User: The target is TsaE, a tRNA threonylcarbamoyladenosine biosynthesis protein from the Terrabacteria group. Where does this 65-residue minibinder sit on it?

Target: MELVSDSAEETRAIGRRLAAGLRAGDVLLLHGDLGAGKTTFTQGIATGLGIAGPVPSPTFTLVNEYTGAGHLSLYHLDLYRLSGLSETASLGYEEYLEPTDGITVVEWPERAGLLLPETYLLVSLVAGCGAIHRLEFATVGDDASASRWQRALAGDAAP

Starting binder: SSFYDYLGLNPDDEDDQILAAMIFANRLKIAIRKSDGDDADELREMEEAVVKELEELRERKERSQ

Model: The site spans the target's strand residues His31, Tyr120, Leu122 and Val140, a short helix around Glu110, and neighboring loops carrying Leu85, Leu114 and Glu118. Every structure and binding effect described here is predicted by computation rather than measured. Each trial builds on the best design so far and is compared with it, and only improvements are carried forward.

User: What does D16V do?

Model: Predicted affinity falls. Asp16, in the binder's second helix, rests against target His31 and hydrogen-bonds to it. Valine's side chain cannot make that bond, a plausible cause, although the variant cannot be placed reliably on the target.

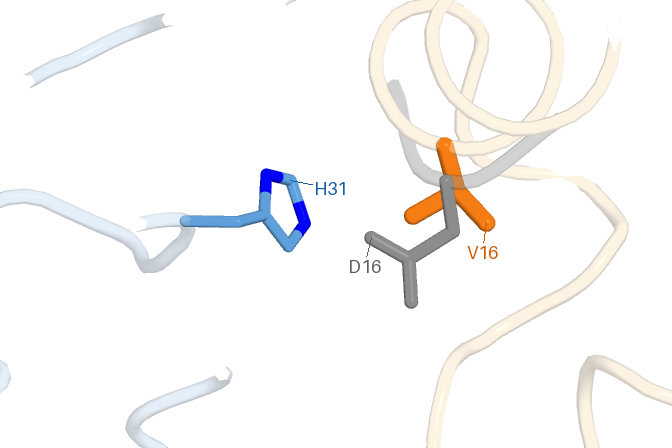
D16V beside target His31, with the old side chain gray, the new one orange and the target's residues blue. Each close-up shows one of several predicted models, with close polar atoms joined by dashes; only those that persist from model to model count as bonds in the text.

User: And Y6F, in the first helix?

Model: It scores about level with the start. Binder Tyr6 hydrogen-bonds to the backbone of target Thr139, whereas phenylalanine, lacking the hydroxyl, only grazes that strand. The bond seems dispensable here.

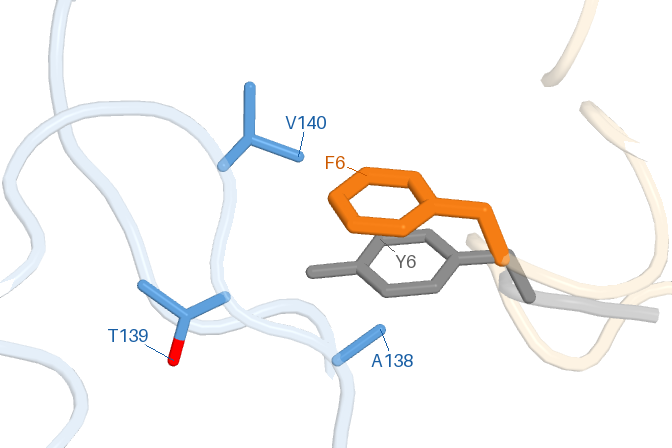
Y6F with target Ala138, Thr139 and Val140.

User: What about L7F/N26H?

Model: The pair scores below the start. Binder Leu7 lies against target Leu122, and binder Asn26, in the second helix, against target Leu116. The larger rings may fit poorly, but the variant's placement is uncertain and neither mutation can be blamed individually.

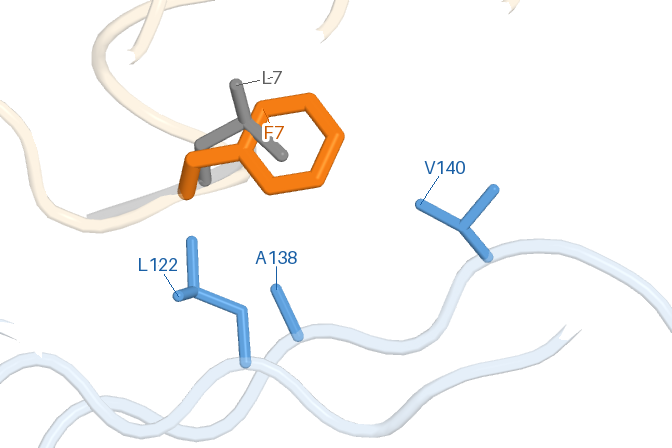
L7F with target Leu122, Ala138 and Val140.

User: How does D16S fare?

Model: Predicted affinity rises, and D16S is carried forward. Serine keeps the hydrogen bond to target His31. Elsewhere, the backbone of binder Gly8 gains a bond to target Ser124, while binder Leu9 and Asp15 meet target Leu122 and Glu110, respectively. Taken with the valine result, this suggests that the position suits a small hydrogen-bonding side chain and needs no charge.

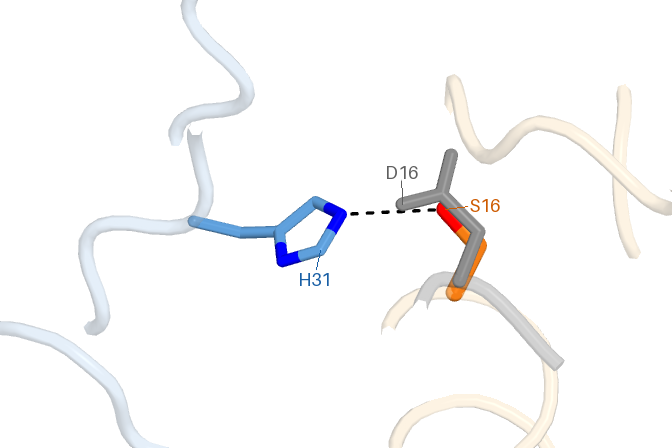
D16S beside target His31.

User: What happens with R58Y, in the third helix?

Model: It scores above the D16S design and is kept. Like arginine, tyrosine touches target Gly113 and hydrogen-bonds to the backbones of Glu110 and Gly113, but it also lies against target Leu85. Binder Glu55 now reaches that leucine too, and binder Met22 meets target Gly113. Broader packing probably outweighs two losses: binder Gly8's bond and binder Ile23's contact with target Leu116.

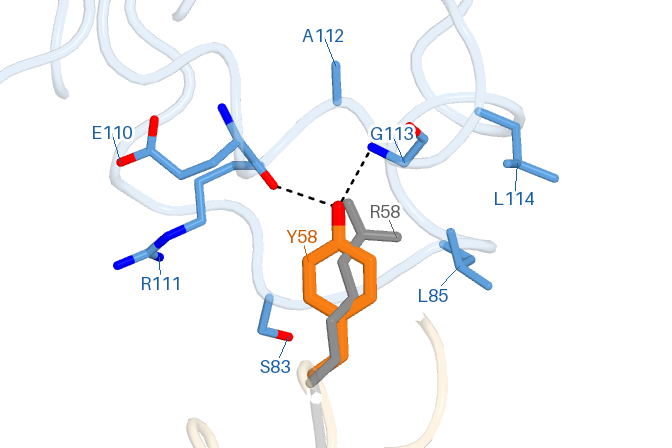
R58Y with target residues including Leu85, Glu110 and Gly113.

User: And L19A?

Model: Predicted affinity falls sharply. Leu19, in the binder's second helix, nestles among target His31, Pro109 and Glu110. Alanine presumably leaves that space unfilled, and no dependable bound arrangement emerges.

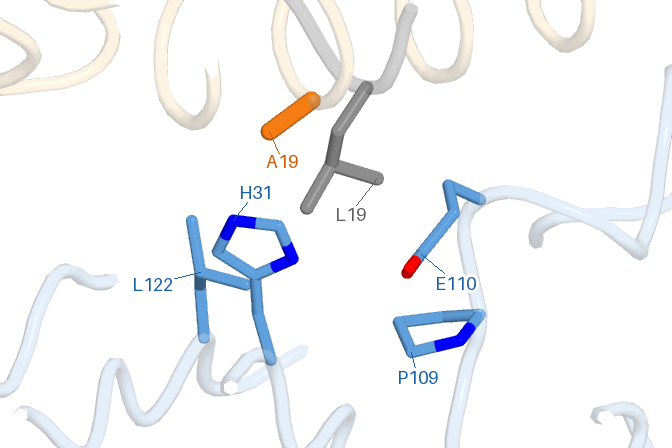
L19A with target His31, Pro109, Glu110 and Leu122.

User: What does R27K/I30V do, further along that helix?

Model: Predicted affinity holds about steady, so the pair is not adopted. Binder Arg27 bonds to the backbone of target Glu118 and leans on Val140, while lysine loses the bond and only brushes Val140. Binder Val30 touches target Glu118 as isoleucine does. New hydrogen bonds may compensate, from binder Tyr6 to target Thr139 and from binder Asn26 to target Tyr120 and the Pro117 backbone.

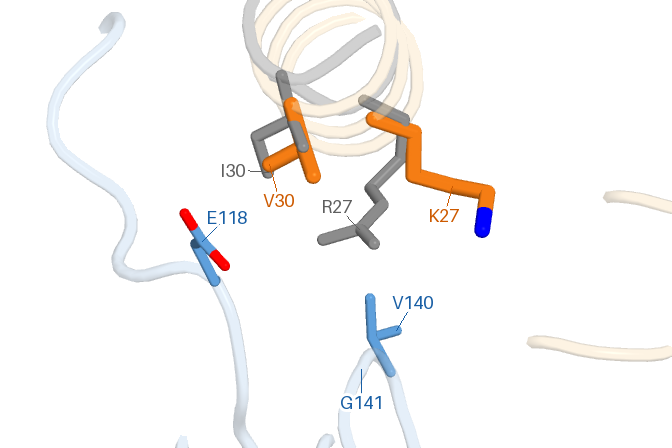
R27K/I30V with target Glu118, Val140 and Gly141.

User: How about L9W?

Model: It scores far below the best design so far. Leu9, in the loop after the binder's first helix, contacts target His31 and Leu122. Tryptophan keeps both and adds a hydrogen bond to target Ser124, while binder Tyr6 loses its bond to target Thr139. The bulky ring may disturb the fit, but these contacts do not explain so large a drop.

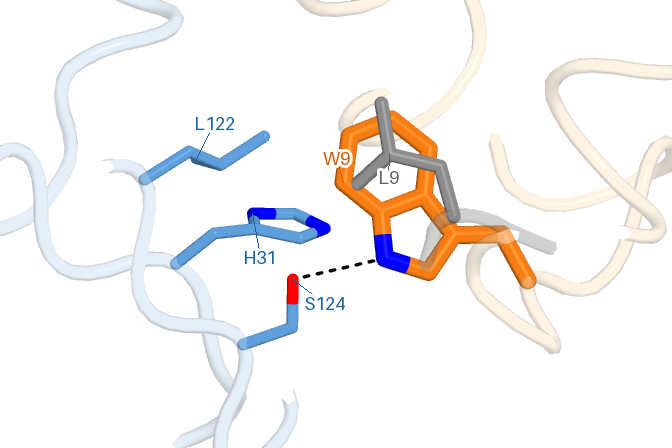
L9W with target His31, Leu122 and Ser124.

User: What comes of I30V/E47R?

Model: Predicted affinity rises, and both mutations join D16S/R58Y. Binder Val30 preserves the contact with target Glu118. In the binder's third helix, Glu47 has no stable partner, and Arg47 just skims target Leu114. Binder Asn26 gains bonds to target Pro117 and Tyr120, but it does so with R27K/I30V too, without a net benefit. A less negative binder may suit this acidic site, though no trial isolates either mutation.

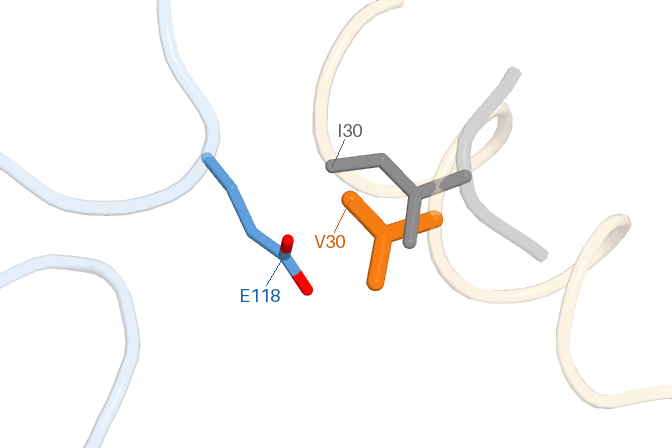
I30V beside target Glu118.

User: And L19R?

Model: There is a steep fall in predicted affinity, with no trustworthy placement of the binder. The space that leucine fills against target His31, Pro109 and Glu110 probably cannot accommodate a long, charged side chain, even with a glutamate nearby.

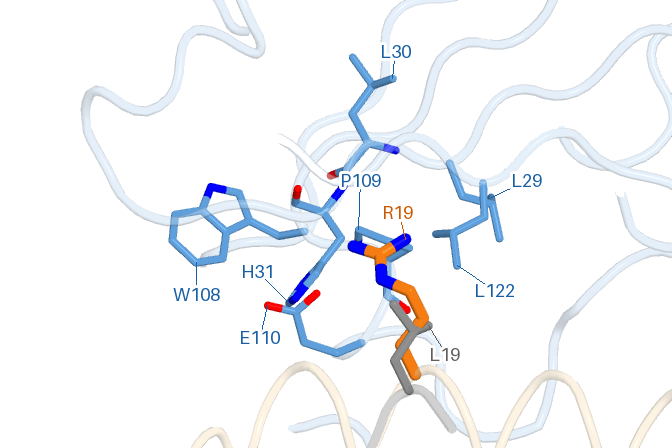
L19R laid onto the earlier design's pose, near target His31, Pro109 and Glu110.

User: What about L19I/Y58W?

Model: This variant scores below the best design so far. Binder Ile19 keeps target His31 and Glu110 but trades Pro109 for Leu122. Binder Trp58 still covers target Gly84, Leu85 and Gly113 and bonds to the Glu110 backbone, yet loses the bond to Gly113. Binder Leu9 also leaves target His31, while binder Ile23 gains target Val140. Either the altered branching or the missing bond could be responsible.

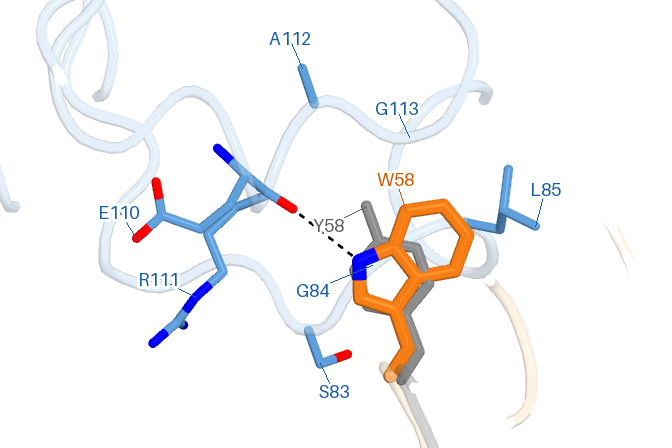
Y58W with target residues including Gly84, Leu85, Glu110 and Gly113.

User: How does E62F do?

Model: It scores about the same and is not kept. Glu62, near the end of the binder's third helix, has no lasting target contact, whereas phenylalanine reaches target Ser83 and Arg111. Extra packing at this edge apparently adds little.

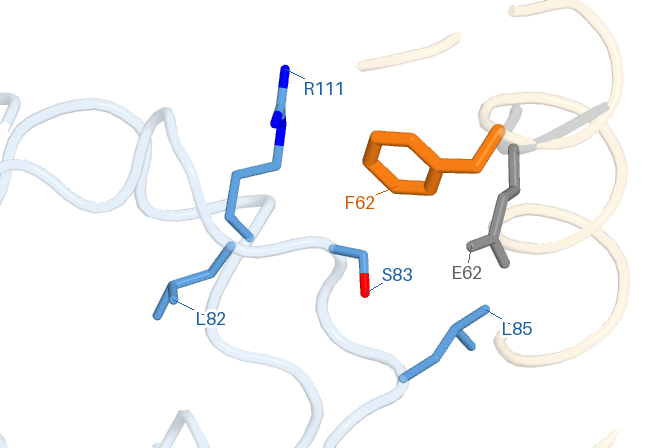
E62F with target Leu82, Ser83, Leu85 and Arg111.

User: And R27Q?

Model: Predicted affinity is essentially unchanged, so arginine stays. Glutamine gives up the bond to the backbone of target Glu118 and hardly reaches Val140, and binder Asn26 loses its bonds to target Pro117 and Tyr120. None of these bonds appears essential.

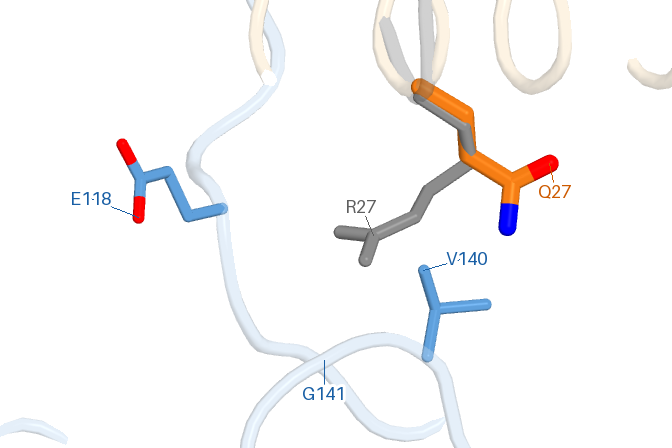
R27Q with target Glu118, Val140 and Gly141.

User: What does L9I/D15E do?

Model: Predicted affinity falls. Where binder Leu9 sits firmly against target His31 and Leu122, isoleucine makes only glancing contact. Binder Glu15, in the second helix, stays against the like-charged target Glu110, just as aspartate does. Looser loop packing is a reasonable suspect, but the two effects cannot be separated.

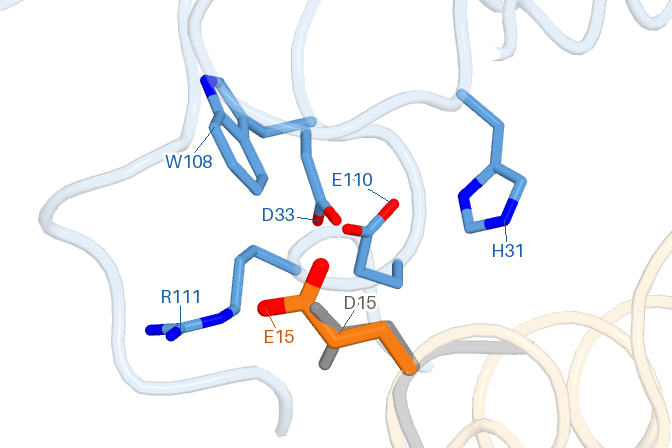
D15E with target residues including His31, Asp33 and Glu110.

User: How about E14I?

Model: It scores on a par with the best design so far and is left out. Neither side chain makes a persistent target contact from this spot early in the binder's second helix, which probably explains the indifference.

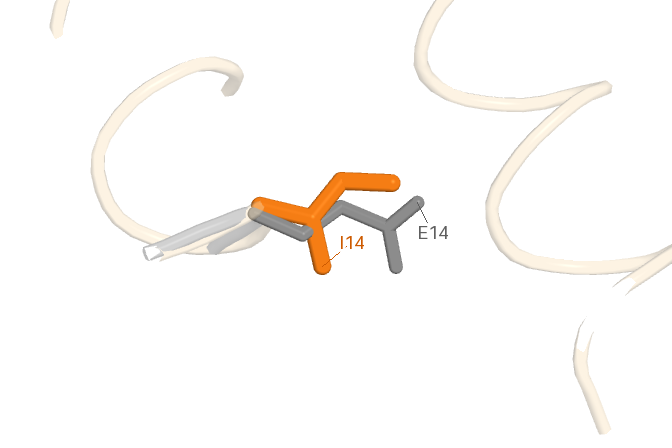
E14I, with no target residue close enough to be drawn.

User: And L7N?

Model: It scores below the best design so far. Asparagine still touches target Leu122, and the backbones of binder Asn7 and Gly8 gain bonds to target Ser124. However, binder Leu9 and Ile23 lose their packing with target Leu122 and Tyr120, respectively, and binder Asn26 loses its bond to the backbone of target Leu116. The new polar contacts seem a poor exchange for hydrophobic ones.

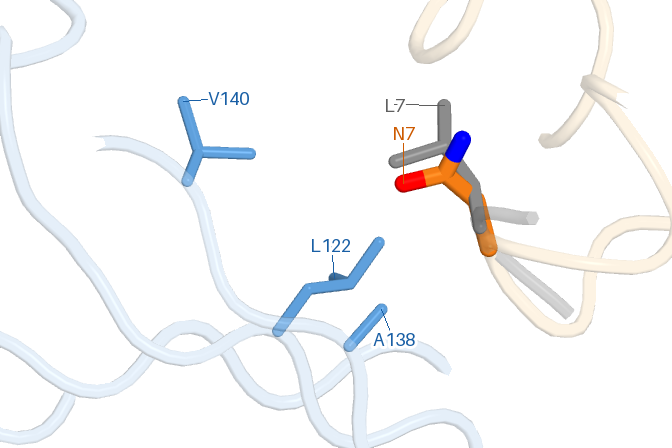
L7N with target Leu122, Ala138 and Val140.

User: What happens with R27H?

Model: Predicted affinity falls. Histidine stays against target Val140 but drops the backbone bond to Glu118. Binder Ile23 parts from target Tyr120, and binder Asn26 loses its bonds to target Leu116 and Tyr120. Since lysine and glutamine forgo the Glu118 bond without evident cost, the ring's effect on neighboring contacts is the likelier cause.

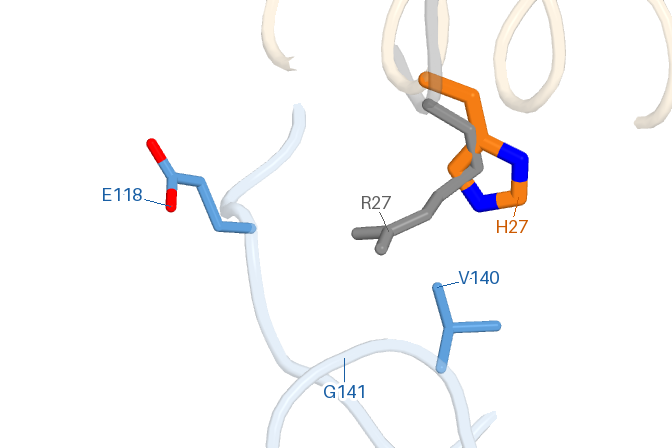
R27H with target Glu118, Val140 and Gly141.

User: And L19K?

Model: Lysine scores far below leucine, and the variant has no convincing bound position. As with arginine, putting a charge where leucine fits against target His31, Pro109 and Glu110 is probably costly.

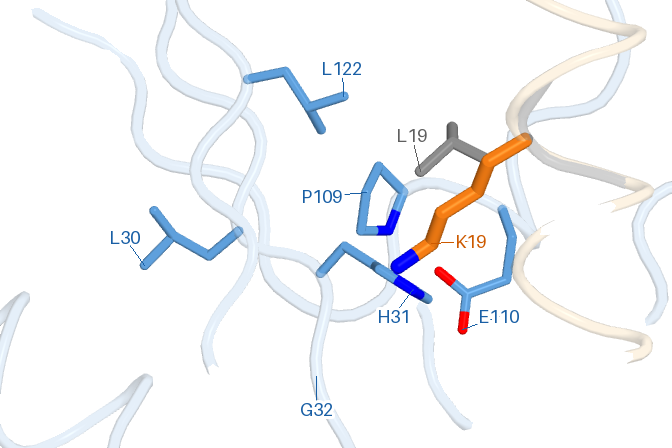
L19K laid onto the earlier design's pose, near target His31, Pro109 and Glu110.

User: Which design is best overall?

Model: The one carrying D16S/I30V/E47R/R58Y. It scores far above the start, and its interface is predicted with confidence.

Final binder: SSFYDYLGLNPDDEDSQILAAMIFANRLKVAIRKSDGDDADELREMREAVVKELEELYERKERSQ

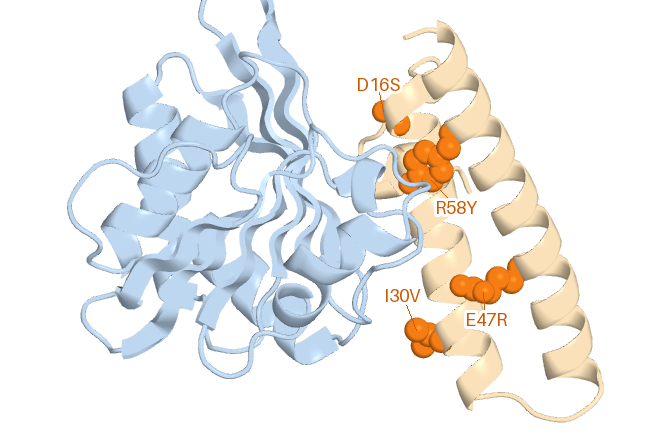
The final complex, with the target pale blue, the binder pale orange and the side chains that differ from the start as orange spheres.

User: So what does this target want from a binder?

Model: The predictions favor closely fitting leucines at binder positions 19, 9 and 7, covering target His31, Pro109, Glu110 and Leu122. They also favor a small polar residue at binder position 16 to bond with target His31, and tyrosine at 58 to combine packing against target Leu85 with backbone bonds to Glu110 and Gly113. Binder Val30 and Arg47 are favored as a pair. Binder Met22, Ile23 and Asn26 line the target's stretch from Glu110 to Tyr120, and binder Arg33 forms a salt bridge with target Glu118, though none of these is varied alone.

On the binder, the predictions argue against shrinking or charging position 19, tryptophan at 9, asparagine at 7, valine at 16 and histidine at 27. Hydrophobic replacements at 14 and 62 bring no predicted gain, and an added hydrogen bond is no guarantee of one, so the existing packing is worth protecting first.